# A nanobody against an SlmA-like domain

The target is a tetracyclin repressor SlmA-like C-terminal domain-containing protein. Its site is mostly helical and includes target residues from several separate stretches of the chain.

Target sequence: MTTAAAELETEVRRLRIRIISLTTAQLDEAAPPAASRRAAIREALTEFSQVGSEARPVPELADQNLADQVVVLLEHGLRSARTLPEPDRENRIDTLTEAAVRLRRTLA

Starting nanobody: QLQLVESGGGLVQAGGSMRLSCAASGTVLLSNAGWHRQAPGKQRELVAKIRVLSTDYDDSVKGRFTISRDNTKNTVYLQMNSLKVEDTAVYYCAAVLFGLQARSYWGQGTQVTVSS

Predicted structure:
């Protein structure tokens, strides 16, 4: 596993744990610049798809699915990046990691 | 049209210091960014790179060079201290713009000459 891939996998685990821990009330709380933590997660899912899944539409599912959707899209983005030659592979993985870190910080 | 513009190069005595800057034109967001160098007759090599979670340095510059960024100015800096004659090279800025392709862009380079 490359350093870039290991960093992204770490952020996937951190995001999963954080999102699972949020109650409905906490998801409703404002998370500037997003209107709420829920909105921040949904916006991030769209961004993950844009980077790693060719902007495939992300279904709007119930709150209990948010953590799984984050994991699925980030892991798919990682697999997709592995089909790219360097430096595009590392740059794609790092773009996903930056989006993941940005979401984690917004959810704090 | 996006351009990366390096500045700050020139002539400096060994032991001296110099700061290189790399500014992106327009209102763009940089992702990974770094500095490479190419000495006469040698291949271009990575000097320093800022990634989202880490900063990488070539072993020959660790402790002497520091890469940093100012996101409000879309500018990346390379602070070079304790310069040695072997640091003489053309220094190139490279950066990635956020986007679907995550493509790298390169500047034209700036000459750094370290004299004894």
């Amino acid at each position: 596993m490359t350093t870039a891939a290991a960093e992204l996998e770490t952020e996937v685990r951190r995001l999963r744990i954080r999102i699972i821990s949020l109650t409905t009330a906490q998801l409703d709380e404002a998370a500037p610049p997003a209107a709420s933590r829920r909105a921040a997660i949904r916006e991030a899912l769209t961004e993950f798809s844009q980077v790693g899944s060719e902007a495939r539409p992300v279904p709007e599912l119930a709150d209990q699915n948010l953590a799984d959707q984050v994991v699925v899209l980030l892991e798919h983005g990682l697999r997709s990046a592995r089909t790219l030659p360097e430096p595009d592979r590392e740059n794609r993985i790092d773009t996903l990691t930056e989006a993941a870190v940005r979401l984690r910080r917004t959810l704090a | 049209q996006l351009q990366l513009v390096e500045s700050g190069g020139g002539l400096v005595q060994a032991g001296g210091s110099m700061r290189l800057s790399c500014a992106a034109s327009g209102t763009v967001l940089l992702s990974n960014a770094g500095w490479h160098r190419q000495a006469p007759g040698k291949q271009r090599e990575l000097v320093a790179k800022i990634r989202v979670l880490s900063t990488d340095y070539d072993d020959s510059v660790k402790g002497r060079f520091t890469i940093s960024r100012d996101n409000t100015k879309n500018t990346v800096y390379l602070q070079m201290n304790s310069l040695k004659v072997e640091d003489t090279a053309v220094y190139y800025c490279a950066a990635v713009l956020f986007g679907l392709q995550a493509r790298s862009y390169w500047g034209q380079g700036t000459q750094v000459t370290v004299s004894s």

All structures and binding changes here come from computer prediction, with nothing measured at the bench. Each mutant is made from, and compared with, the template, meaning the best design so far. Numbering runs sequentially along each chain, and residues belong to the nanobody unless marked as the target's.

## CDR2 and the middle of CDR3

Problem: R51 forms salt bridges with target E7 and D94 and rests against target A4 and E90. Would R51K be worth keeping for binding?

Solution: No, predicted binding declines, and the mutant has no reliable pose. Lysine keeps the charge, so arginine's broad, forked tip probably matters for reaching both carboxylates.

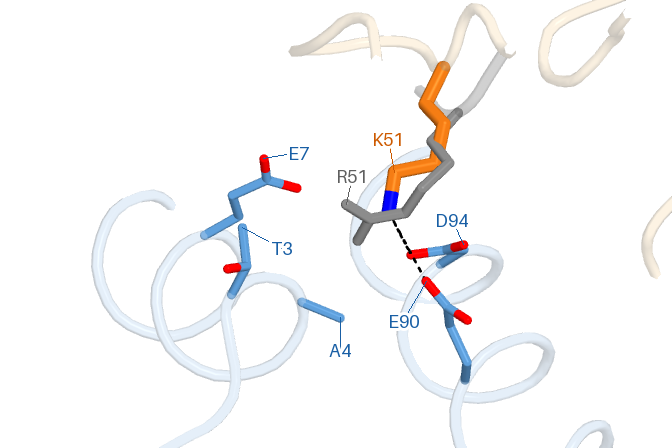
R51K, with the old side chain gray, the new one orange, and target residues including E7, E90 and D94 blue. In every panel, a dashed line is a polar contact in that particular model; the text counts only contacts that most of the models share.

Problem: L100 lies against target Q50. Does L100D make the nanobody less effective at binding?

Solution: Yes, it is predicted to be less effective, with its placement uncertain. A carboxylate may be costly to shield from water where leucine sits.

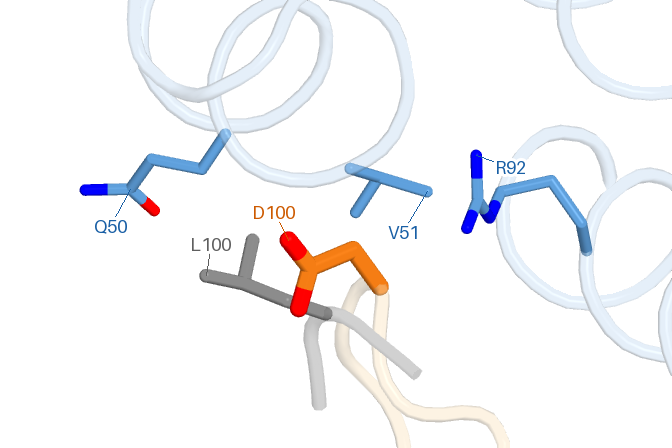
L100D beside target Q50, V51 and R92.

Problem: R51V puts a short, branched side chain in place of the arginine bridging target E7 and D94. Is it predicted to strengthen or weaken binding?

Solution: To weaken it greatly. No dependable pose emerges, but valine lacks both charge and reach, which may explain why it fares worse than lysine.

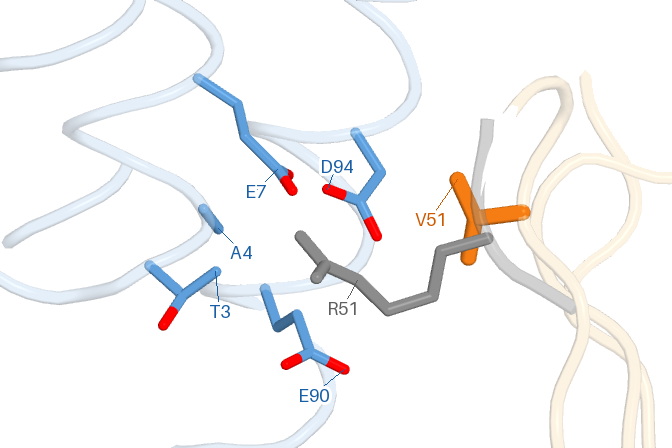
R51V laid onto the template's pose, near target E7, E90 and D94.

## Across the binding loops

Problem: S54 grazes target E7, F98 rests on target E98, and A102 meets target N91 through packing and a backbone hydrogen bond. Would S54D, F98W and A102V be worth adopting together?

Solution: No, modelled binding falls sharply, leaving the new contacts unresolved. Repulsion from target E7 or crowding by the larger side chains could be responsible.

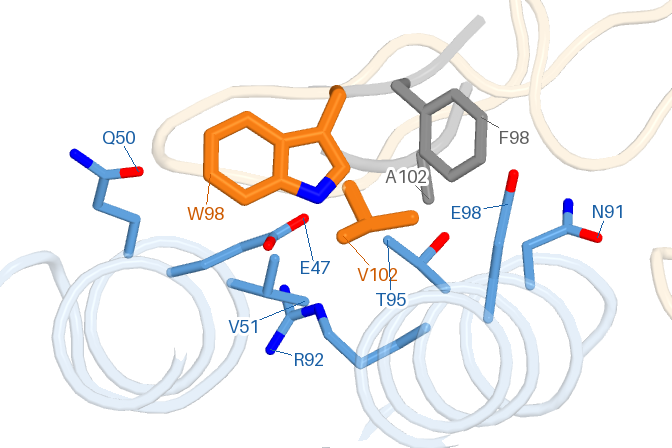
A102V and F98W with target N91, R92, T95 and E98.

Problem: N32 hydrogen-bonds to target N91 and D94, L53 contacts target E7, E11 and T97, and L100 meets target Q50. Do N32K, L53K and L100S render the binder less effective?

Solution: Yes, far less effective in the prediction, with no trustworthy pose. Lost hydrogen bonds and packing may outweigh any attraction between the lysines and the target's acids.

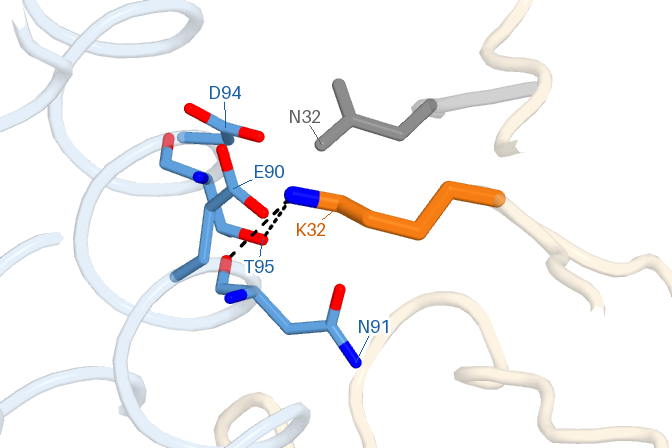
N32K among target E90, N91, D94 and T95.

Problem: R51K, L53N and F98K alter the bridges to target E7 and D94, the packing around target E11, and the contact with target E98, respectively. Is binding expected to strengthen or weaken?

Solution: It is expected to weaken greatly, and the pose is uncertain. R51K alone costs less, suggesting that one or both companions add harm.

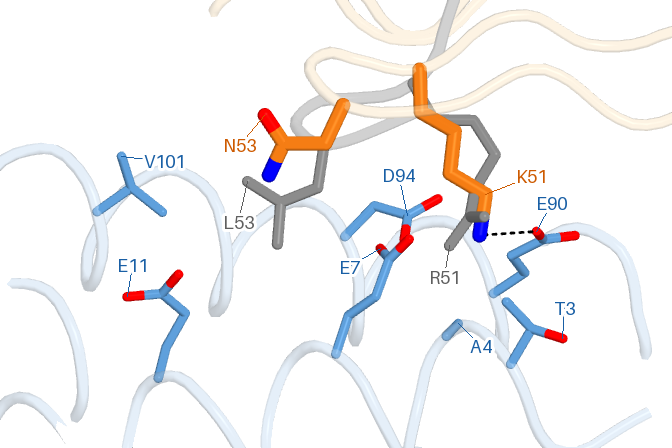
R51K and L53N near target E7, E11, E90 and D94.

Problem: R51 pairs with target E7 and D94, V52 leans on target E98, and S54 brushes target E7. Would R51N, V52R and S54K be worth keeping?

Solution: No, computed binding drops steeply. The contacts cannot be read reliably, but nearby positive charges apparently fail to stand in for R51.

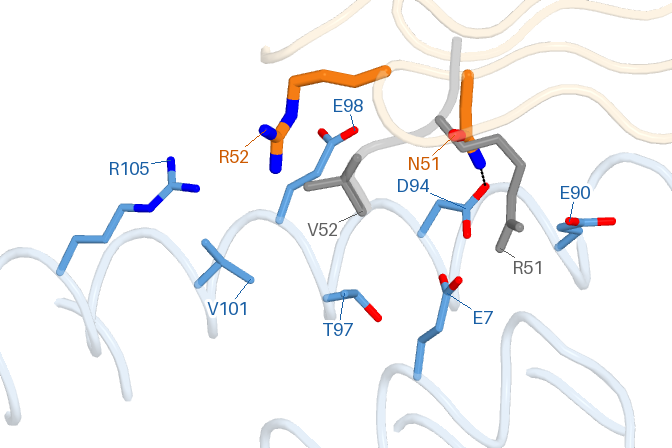
R51N and V52R with target E7, E90, D94 and E98.

## CDR1 and CDR3 along the target helix

Problem: S104 hydrogen-bonds to target N91. Does S104R make the binder less effective?

Solution: No, it is predicted to be more effective, and this mutant becomes the template. R104 makes no lasting target contact, and N32 loses its hydrogen bond to target N91, so the contacts do not explain the gain.

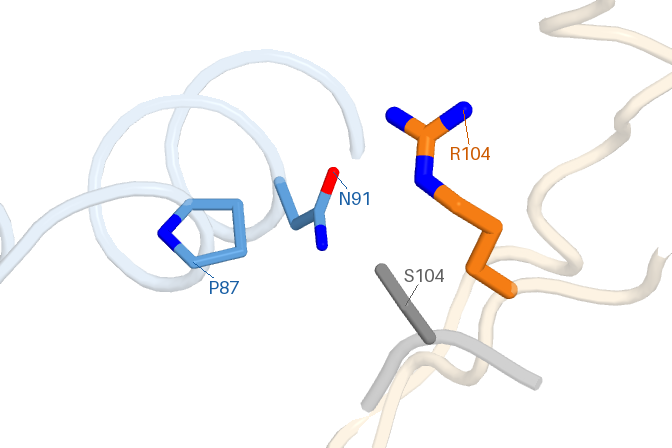
S104R near target P87 and N91.

Problem: L29 and L30 have no consistent target partners, while F98 now lies against target D94, T95 and E98. Are L29K, L30S and F98R predicted to strengthen or weaken binding?

Solution: To strengthen it, and all three enter the template. R98 retains the packing against target D94 and T95 and forms a salt bridge with target E98, which also accepts a hydrogen bond from S30 and is grazed by K29. The L97 and G99 backbones gain hydrogen bonds to target N91, and V52 reaches target D94. Better pairing with the acidic surface is a plausible cause, though no single substitution can be credited.

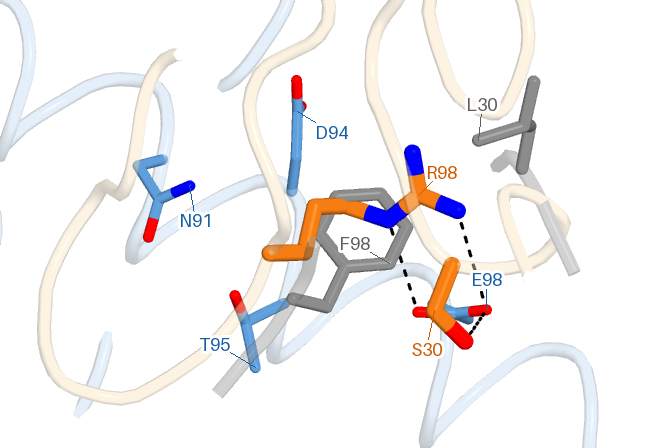
F98R and L30S with target N91, D94, T95 and E98.

Problem: S30 hydrogen-bonds to target E98. If S30G were adopted, would it be worth keeping?

Solution: Not especially; predicted binding barely changes, and the template retains serine. Glycine has no stable target contact, so that hydrogen bond seems dispensable.

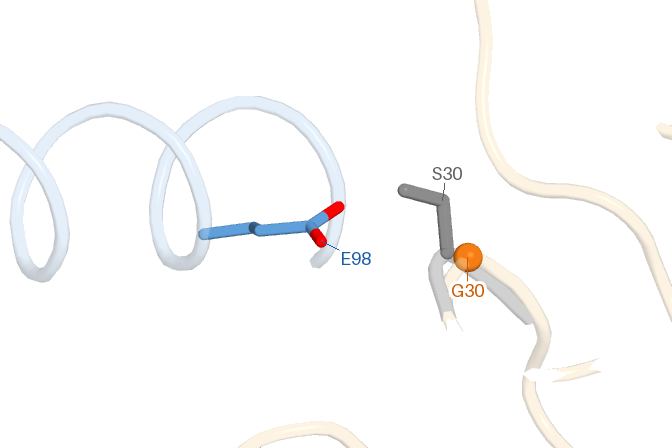
S30G beside target E98.

Problem: K29 skims target E98, while L97 bonds through its backbone to target N91 and A102 sits against that same residue. Do K29L, L97Y and A102G render the binder less effective?

Solution: No, it is modelled as far more effective, and all three carry forward. The pose shifts: L29 has no regular partner, Y97 grazes target T95, and G102 lightly touches target N91, R92 and T95. S31 now meets target E98, and N32 bonds to target N91 and packs against target D94. Meanwhile, R51 loses its packing with target A4, L53 its packing with target T97, and S54 a hydrogen bond to target E7. Glycine may let the loop settle differently, but its share is not tested separately.

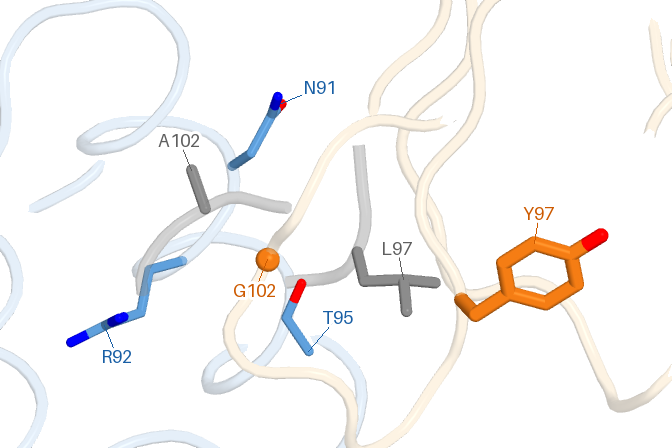
A102G and L97Y near target N91, R92 and T95, with the old binder laid onto the new pose.

## CDR3 and its surroundings

Problem: Y97 makes only glancing contact with target T95. Is Y97V predicted to strengthen or weaken binding?

Solution: To weaken it greatly. Valine grazes the same residue, so target contacts do not account for the loss. Tyrosine may instead support the loop's shape.

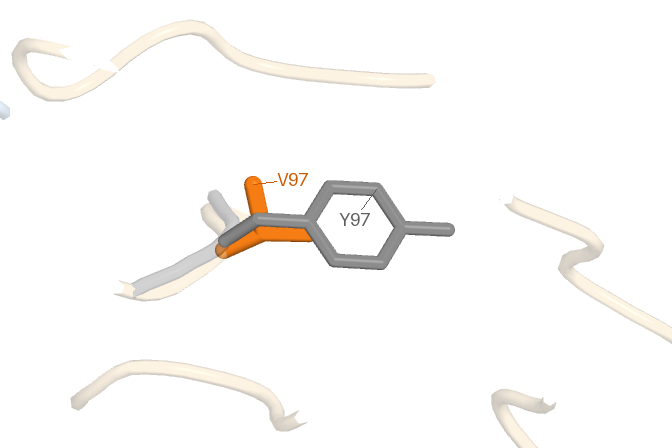
Y97V, with no target residue close enough to draw.

Problem: S30 brushes target T95 and E98, V96 rests on target N91, and Q101 lies against target V51 with a backbone hydrogen bond to target R92. Would S30H, V96W and Q101Y be worth adopting?

Solution: No, predicted binding declines severely, without a credible pose. All three side chains grow, so crowding is a possible cause.

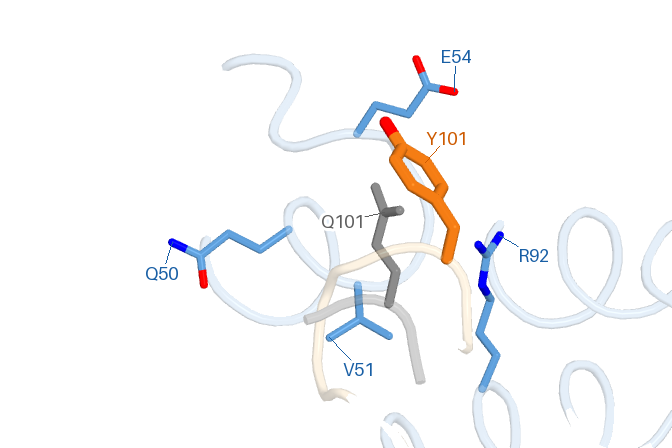
Q101Y laid onto the template's pose, near target Q50, V51, E54 and R92.

Problem: Y97 grazes target T95, and Q101 contacts target V51 and R92. R98 forms a salt bridge with target E98 while lying against the like-charged target R102. Do Y97V, R98H and Q101L make the binder less effective?

Solution: Yes, much less effective by prediction. In a shifted pose, V97 has no lasting contact, H98 hydrogen-bonds to target E98, and L101 skims target L84, D88 and R92. R51 and L53 regain target A4 and T97, respectively. Y97V alone causes a large loss, so the effects of the other two remain unclear.

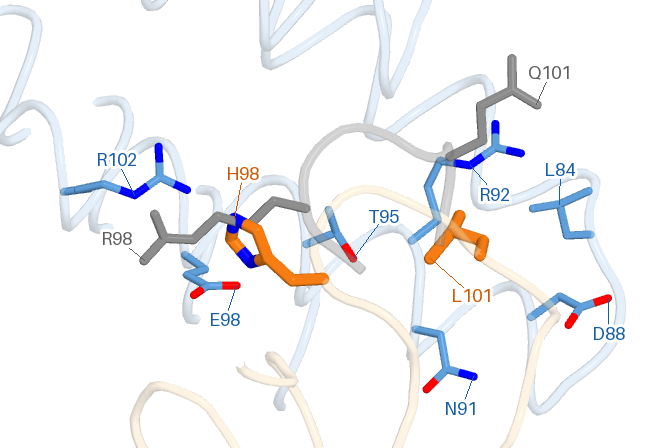
R98H and Q101L with target L84, D88, R92, E98 and R102.

Problem: Y97 and L100 lightly touch target T95 and V51, respectively, and R98 pairs with target E98. Are Y97W, R98G and L100P expected to strengthen or weaken binding?

Solution: They are expected to weaken it greatly. P100 nestles against target V51, but W97 and G98 hold no consistent contacts. Q101 loses its packing with target V51 and its bond to target R92, and R51 its packing with target E90. The missing salt bridge and an altered backbone may both contribute.

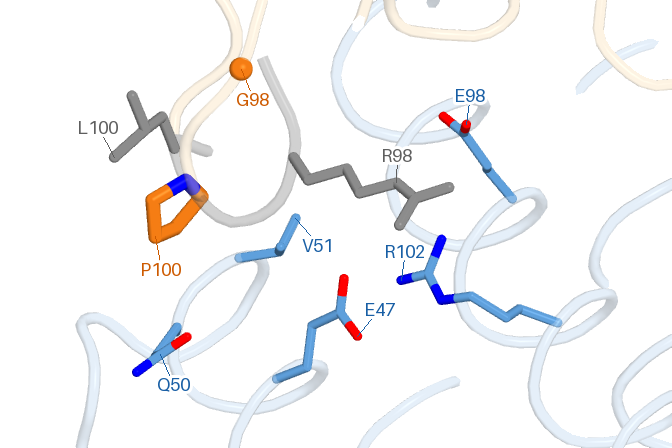
L100P and R98G with target Q50, V51, E98 and R102.

Problem: S30 skims target T95 and E98, S31 rests on target E98, and Q101 engages target V51 and R92. Would S30R, S31G and Q101P be worth keeping?

Solution: No, computed binding declines. R30 lies against target E98 and the like-charged target R102, G31 loses contact, and P101 only grazes target R92. R98 also loses its salt bridge, perhaps through competition from R30 or a loop distorted by proline.

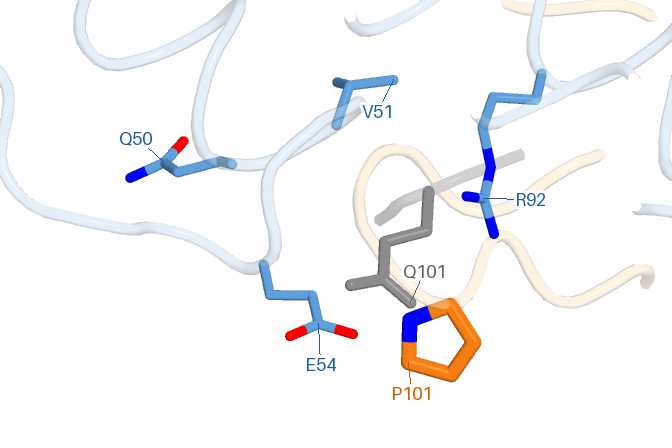
Q101P near target Q50, V51, E54 and R92.

## The whole interface

The best design overall carries L30S, L97Y, F98R, A102G and S104R, with position 29 back to leucine. It is predicted to bind far better than the start, and its interface is modelled with confidence.

Final nanobody: QLQLVESGGGLVQAGGSMRLSCAASGTVLSSNAGWHRQAPGKQRELVAKIRVLSTDYDDSVKGRFTISRDNTKNTVYLQMNSLKVEDTAVYYCAAVYRGLQGRRYWGQGTQVTVSS

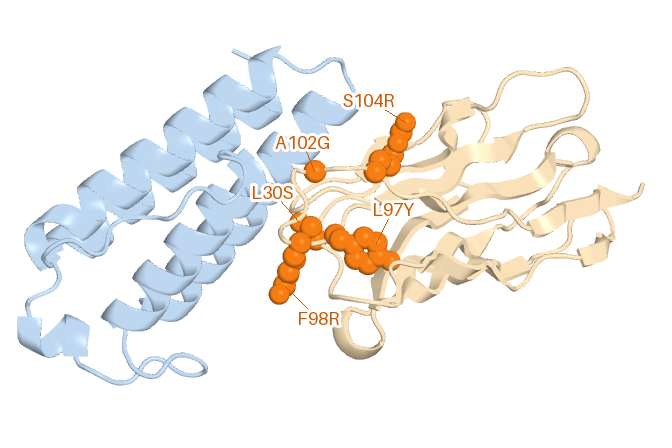
The final complex, with the target pale blue, the binder pale orange, and side chains that differ from the start as orange spheres.

The predictions favor precisely placed positive charges facing the target's acids: R51 for target E7, E90 and D94, K49 for target E90, and R98 for target E98. Around them, polar N32 bonds to target N91 and D94, compact S31 and V52 meet target E98, and V96 meets target N91. Q101 spans target V51 and R92.

Single substitutions give the clearest support to arginine at 51, tyrosine at 97 and arginine at 104, although the last two have little or no target contact. R98 and G102 are favored only as parts of combinations, and position 30 accepts serine or glycine. The predictions disfavor lysine or valine at 51, valine at 97, aspartate at 100, and enlarging positions 30, 96 and 101 together.